A nanobody against a Pseudomonas DUF3077 domain-containing protein

The starting design is a 121-residue nanobody that lays CDR3 and one face of its framework against a mostly helical surface of a Pseudomonas DUF3077 domain-containing protein. None of these binders has been made or assayed, so the structures and binding effects are all predictions.

Target sequence: MANEPLPELVITGPINRVMELEGKRYALEFVRALGASIRREPIRTKAIADLTRYAVAHPSSVASGIKQVIDMLREA

Starting design: QVQLVETGGGLVQPGGSLRLSCTASGFSVSDRSSNWVRQAPGKGLEWLSSISKSGDEILYADSVKGRFTISRDNAKNTLYLQMNSLQPDDTAVYFCAKSSPHNRLPPRAYWGQGTQVTVSS

This is the structural model for those sequences.
């Protein structure tokens, strides 16, 4: 396969709300930086992939906040 | 360029111990926070532990707290995960990962190839 499938995030344990907000704010800042281009499917798909790979490399509380933004992008 | 190589996986009996290593090249393990992540067969990626770039902040997922210990050796540019009291549901491919600086866009993460850990009688 040319690309590996996106990994599924596993969010476990109790969530630290401060860390969750940190993750969410970072992900929102990234989406804001992309601006109107996020409406285009190739760019939105890549943004979700970038956020997913970043989120899995962070504590679950941070990843939980990032996942909230990922989920918003998937529903748009 | 950045390269991460995990070693130390293998087959171990329940209750056993194993130490994983992750050797970095292209930048220092002390330059960014470092993380251990695993993927059980047919499942998603689960974060396990982090050590901050200063080494002063260490975090564990509840599922491994008390059994796993993260550490590093800056001179060898190597991250470690000591795993004790291993059980069959610890069976997974274990990865080390590093992320780009927190104040930089776009979000980027660097991953090793992973090392297989199998806990079976």
């Amino acid at each position: 396969m040319a690309n590996e499938p996106l990994p599924e995030l596993v969010i476990t344990g109790p969530i630290n709300r401060v860390m969750e907000l940190e993750g969410k704010r970072y992900a929102l800042e990234f989406v804001r930086a992309l601006g109107a281009s996020i409406r285009r499917e190739p760019i939105r798909t890549k943004a979700i992939a970038d956020l997913t790979r970043y989120a899995v490399a962070h504590p679950s509380s941070v990843a939980s906040g990032i996942k909230q933004v990922i989920d918003m992008l998937r529903e748009a | 360029q950045v390269q991460l190589v995990e070693t130390g996986g293998g087959l171990v009996q329940p209750g056993g111990s194993l130490r994983l290593s992750c050797t970095a090249s292209g930048f220092s393990v002390s330059d960014r926070s470092s993380n251990w992540v695993r993927q059980a067969p047919g499942k998603g990626l689960e974060w396990l532990s982090s050590i901050s770039k200063s080494g002063d902040e260490i975090l564990y997922a509840d599922s491994v707290k008390g059994r796993f210990t993260i550490s590093r050796d800056n001179a060898k540019n190597t991250l470690y995960l000591q795993m004790n009291s291993l059980q069959p549901d610890d069976t997974a491919v274990y990865f080390c990962a590093k992320s780009s600086p927190h104040n930089r866009l776009p979000p980027r993460a660097y991953w090793g190839q992973g090392t297989q850990v199998t806990v079976s009688s």

Numbering is sequential along each chain and follows no antibody scheme. In the binder's CDR3, L105, P106 and P107 gather around target F30, the R104 backbone hydrogen-bonds to target Y26, and S99 meets target Y54 and H58. Alongside, binder N35, L45, W47 and W111 cover the target's stretch from V56 to P59. Each substitution is made in the best design so far, the incumbent.

If A109F is tested, it should come out far behind the starting design. This CDR3 alanine only grazes target R53, Y54 and A57, and with phenylalanine the binder has no reliable pose. There is probably too little room for a ring beside that helix.

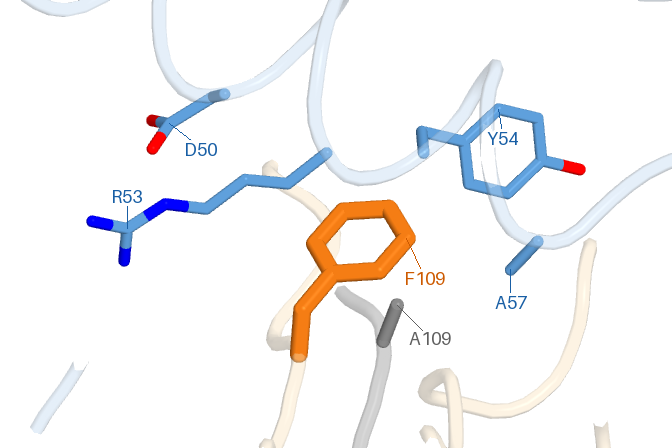
A109F, with the old side chain in gray, the new one in orange, and target D50, R53, Y54 and A57 in blue. In every panel, a dashed line is a polar contact in that particular model; only those that persist from model to model count as bonds in the text.

Computed against the incumbent, L105S is negative for binding. The leucine rests on target Y26, E29 and F30, whereas the serine design cannot be placed with confidence. A small hydroxyl side chain presumably leaves those aromatic rings uncovered.

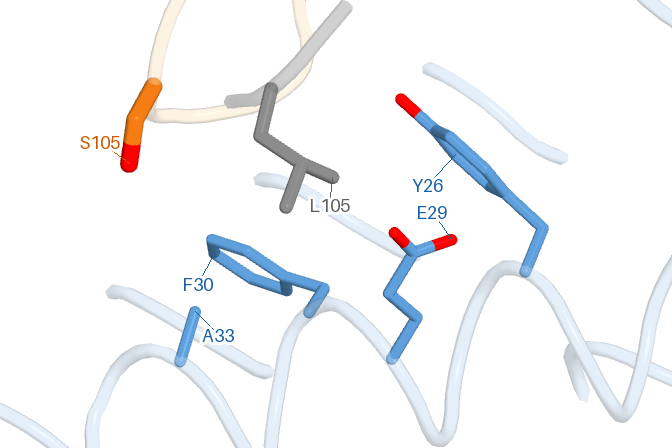
L105S laid onto the earlier design's pose, with target Y26, E29, F30 and A33.

For P106N, predicted binding is greatly weakened relative to the incumbent. The proline lies against target F30, and asparagine leaves the pose uncertain. Proline offers both a nonpolar ring and a constrained backbone, and either may be missed.

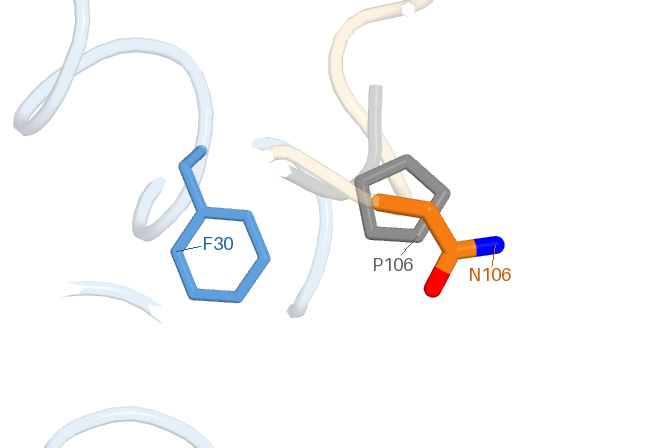
P106N beside target F30.

H102L, if tested, should come out ahead, and it becomes the incumbent. The CDR3 histidine only brushes target Y26, Y54 and H58, while leucine settles against all of them and reaches E22 and V62. Binder P101 gains a backbone hydrogen bond to target Y54, although binder E46 and P106 lose their packing against target V10 and F30, respectively. A branched hydrocarbon seems to fill this largely aromatic site better than a polar imidazole.

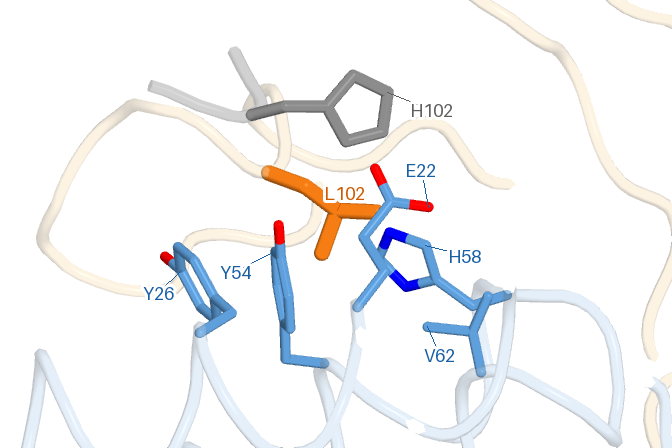
H102L among target E22, Y26, Y54, H58 and V62.

The computed effect of S99T on binding is positive, and it is carried forward with H102L. Serine lies against target Y54 and hydrogen-bonds to H58, whereas threonine packs against both without that bond. Its extra methyl group plausibly gives a fit worth more than the polar contact.

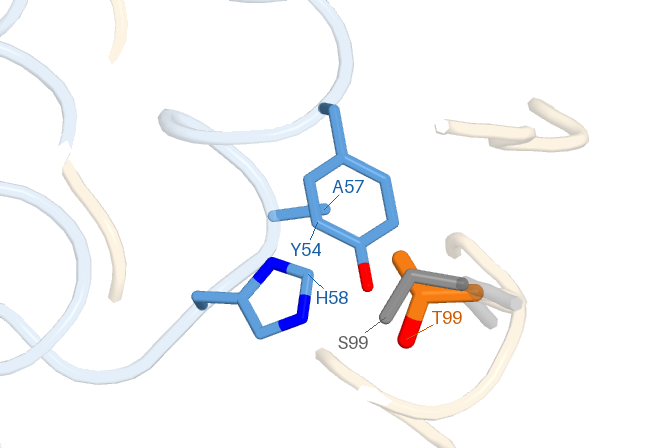
S99T with target Y54, A57 and H58.

With L105E, binding is predicted to weaken relative to the S99T/H102L incumbent. Packing against target Y26, E29 and F30 gives way to a backbone hydrogen bond to Y26, and binder R104 loses its own bond to that tyrosine. A carboxylate probably suits neither the rings nor the like charge of E29.

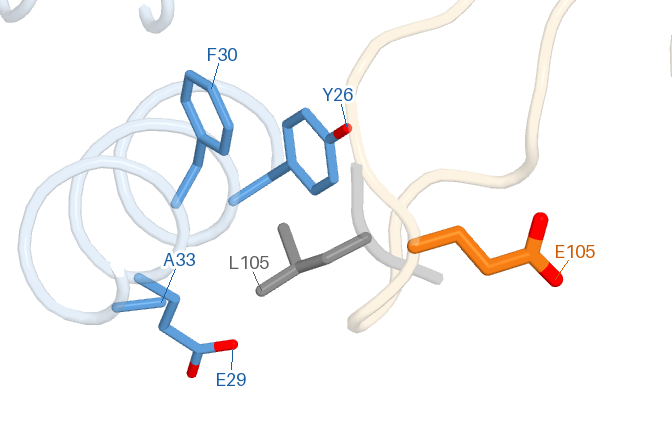
L105E with target Y26, E29, F30 and A33.

If L105S is tested in this newer background, it should fall behind the incumbent. Serine keeps only a glancing contact with target Y26, and added packing between binder P107 and target D50 does not compensate. Since serine is neutral, losing nonpolar surface appears to be costly in itself.

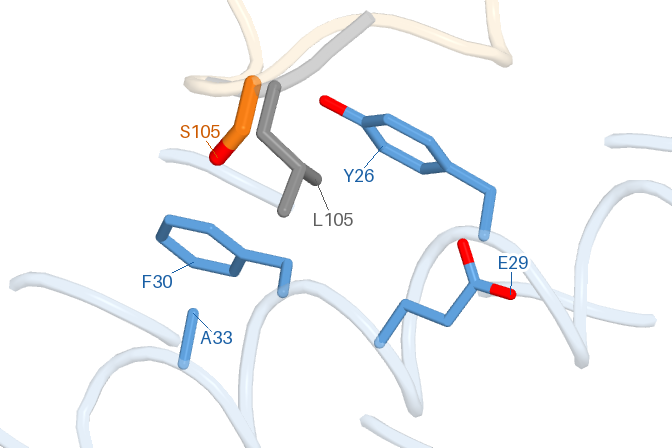
L105S near target Y26, E29, F30 and A33.

Computed against the incumbent, L102S is unfavorable for binding. The leucine, now seated against target E22, Y26, Y54 and V62, is replaced by a side chain that hardly reaches the tyrosines. Binder P106 also loses a backbone hydrogen bond that it makes to target Y26 in the incumbent. This supports the idea that the site needs filling.

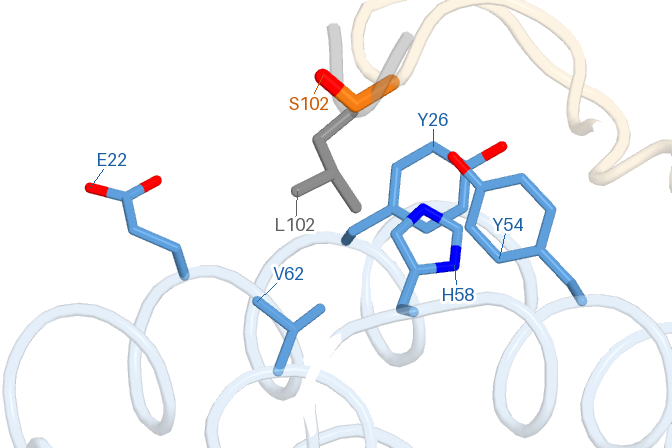
L102S among target E22, Y26, Y54, H58 and V62.

For L105F, the prediction is weaker binding than the incumbent's. Phenylalanine keeps the leucine's partners and adds target A33, but the bond from the binder's P106 backbone to target Y26 is lost. The larger ring may buy its extra contact by nudging the loop.

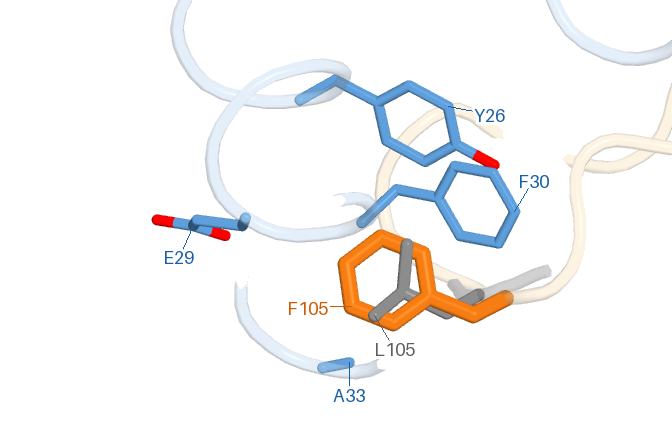
L105F with target Y26, E29, F30 and A33.

Put to the test, P107R should trail the incumbent by a wide margin. The proline nestles among target Y26, F30, L51 and Y54, and no dependable pose emerges with arginine. A long, charged side chain is likely hard to bury in such a hydrophobic hollow.

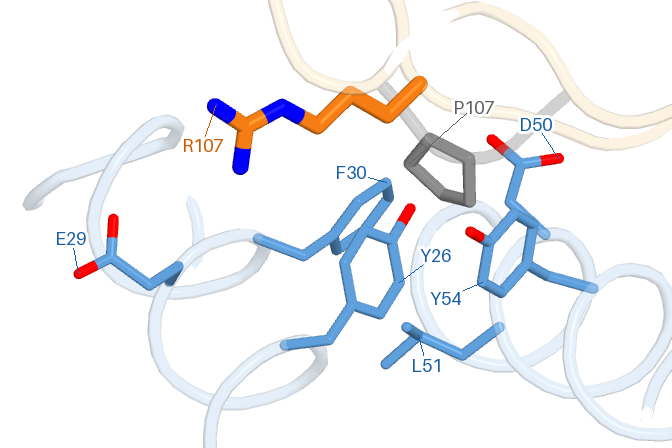
P107R with target Y26, E29, F30, D50, L51 and Y54.

L102V computes as a loss for binding against the incumbent. Valine still meets target E22 and Y54, and its backbone hydrogen-bonds to Y54, but it no longer packs against Y26 or V62. Hydrophobicity apparently has to come with leucine's reach.

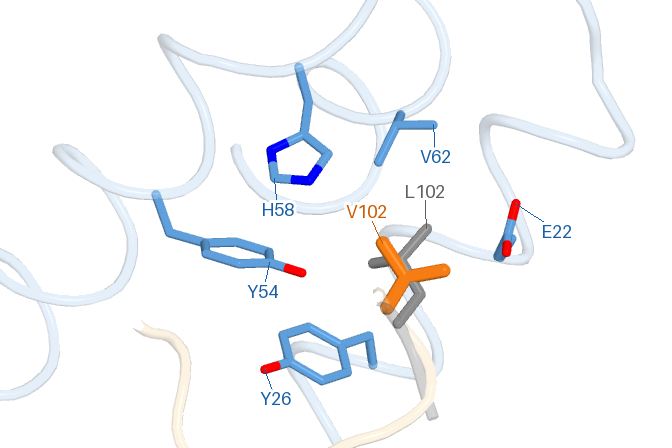
L102V among target E22, Y26, Y54, H58 and V62.

With R104F, modelled binding is weakened relative to the incumbent. Either residue bonds to target Y26 through its backbone, but with phenylalanine the bond from binder P106 to Y26 disappears. The side chain may matter indirectly, through the shape of the loop.

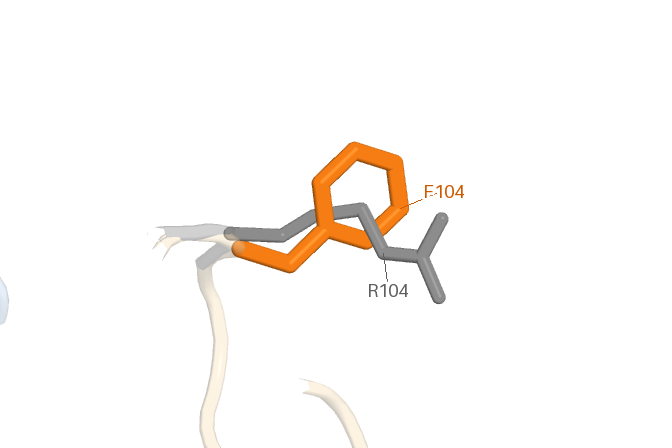
R104F, with no target residue close enough to be drawn.

If P106V is tested, it should finish far behind the incumbent. Valine preserves the backbone hydrogen bond to target Y26 but gives up the packing against F30. Since polar asparagine and nonpolar valine both fare badly, the proline ring itself seems to be what counts.

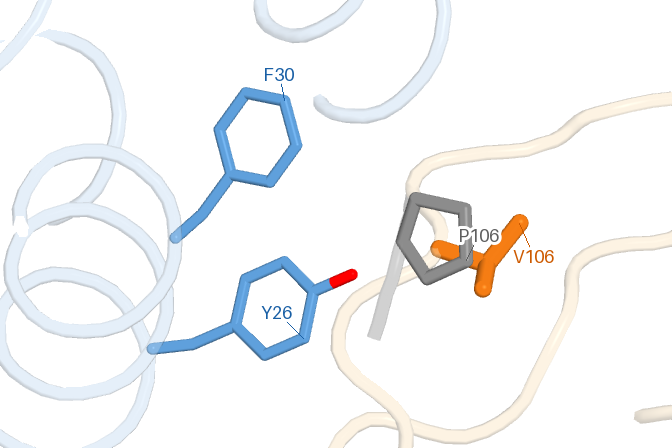
P106V beside target Y26 and F30.

Computed against the incumbent, P107W is strongly negative for binding. Tryptophan retains the proline's partners and extends to target A27 and I66, and other CDR3 contacts appear. However, binder L105 comes off target Y26 and E29, and binder R104 loses its bond to Y26. The bulky indole probably fits only by rearranging a loop that proline holds in shape.

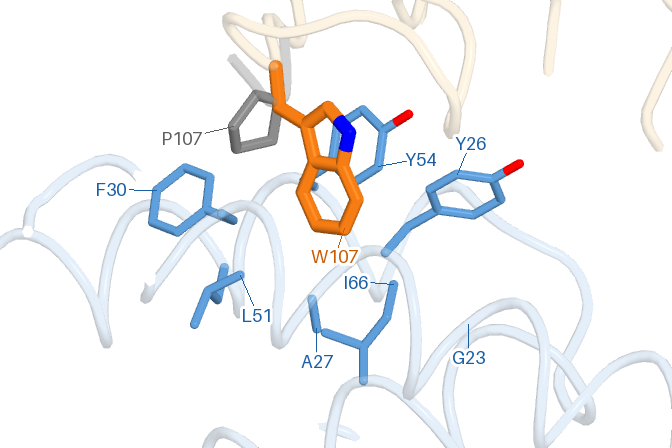
P107W with target Y26, A27, F30, L51, Y54 and I66.

For L59Y, predicted binding is essentially unchanged, and the incumbent stays. This CDR2 leucine skims target M19 and P59, while tyrosine lies more fully against both. The added contact brings no evident benefit, perhaps because it is peripheral.

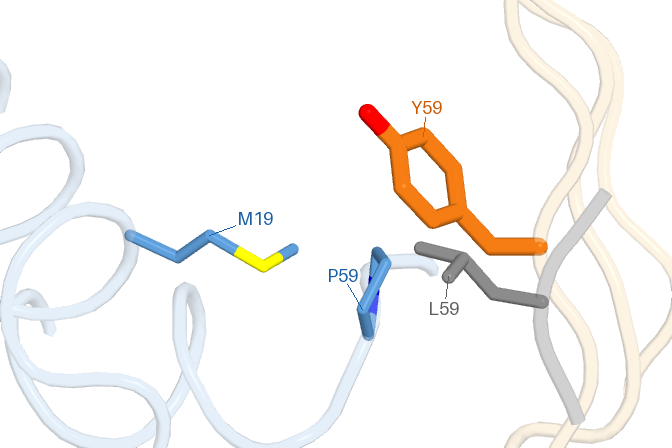
L59Y beside target M19 and P59.

R108W, if tested, should come out behind the incumbent. Arginine and tryptophan alike make only slight contact with target Y54 from this CDR3 position, so the contacts do not explain the loss.

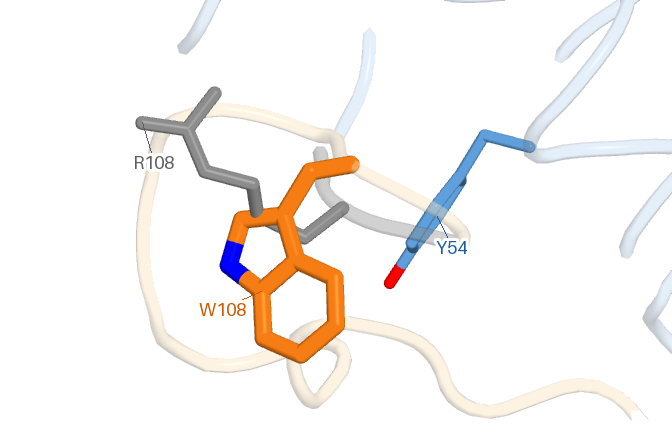
R108W near target Y54.

Computed against the incumbent, R32Y is positive for binding, and it is kept. Neither residue at this CDR1 position holds a steady contact with the target. Binder W111 gains a hydrogen bond to the backbone of target R53, which suggests an indirect effect, though the contacts do not show how it arises.

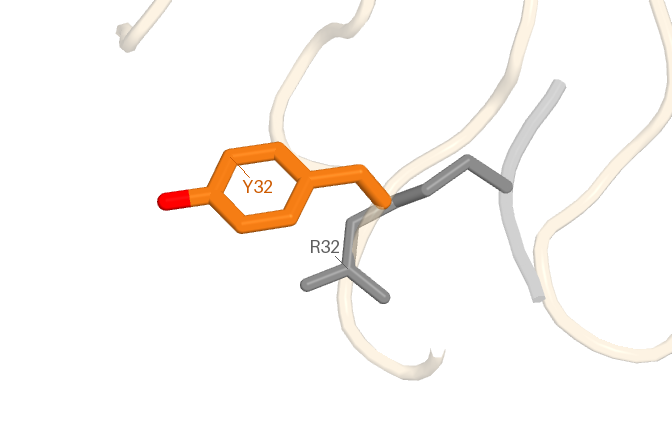
R32Y, with no target residue near enough to be shown.

The best design overall is R32Y/S99T/H102L, which has a confidently modelled interface and is predicted to bind far better than the start.

Final design: QVQLVETGGGLVQPGGSLRLSCTASGFSVSDYSSNWVRQAPGKGLEWLSSISKSGDEILYADSVKGRFTISRDNAKNTLYLQMNSLQPDDTAVYFCAKTSPLNRLPPRAYWGQGTQVTVSS

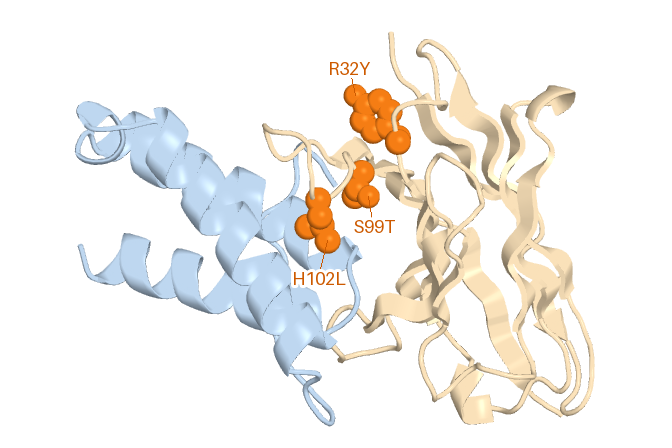
The whole final complex, with the target in pale blue, the binder in pale orange and the side chains that differ from the start as orange spheres.

Against this target, the predictions favor a CDR3 that fits closely sized nonpolar side chains around target Y26, F30 and Y54. On the binder, that means leucine at 102 and 105, proline at 106 and 107, and threonine at 99, with the backbone at 104 and 106 placed to hydrogen-bond to target Y26. Binder N35, L45, W47 and W111 carry the adjoining contact along target V56 to P59, though none of them is varied here. Tyrosine is preferred to arginine at binder position 32, for reasons that remain unclear.

The predictions argue against replacing either proline, putting short or polar residues in place of those leucines, and adding aromatic bulk at 104, 105, 108 or 109. A larger side chain can touch more of the target and still lower predicted binding, so any new contact has to be weighed against what the rest of the loop gives up.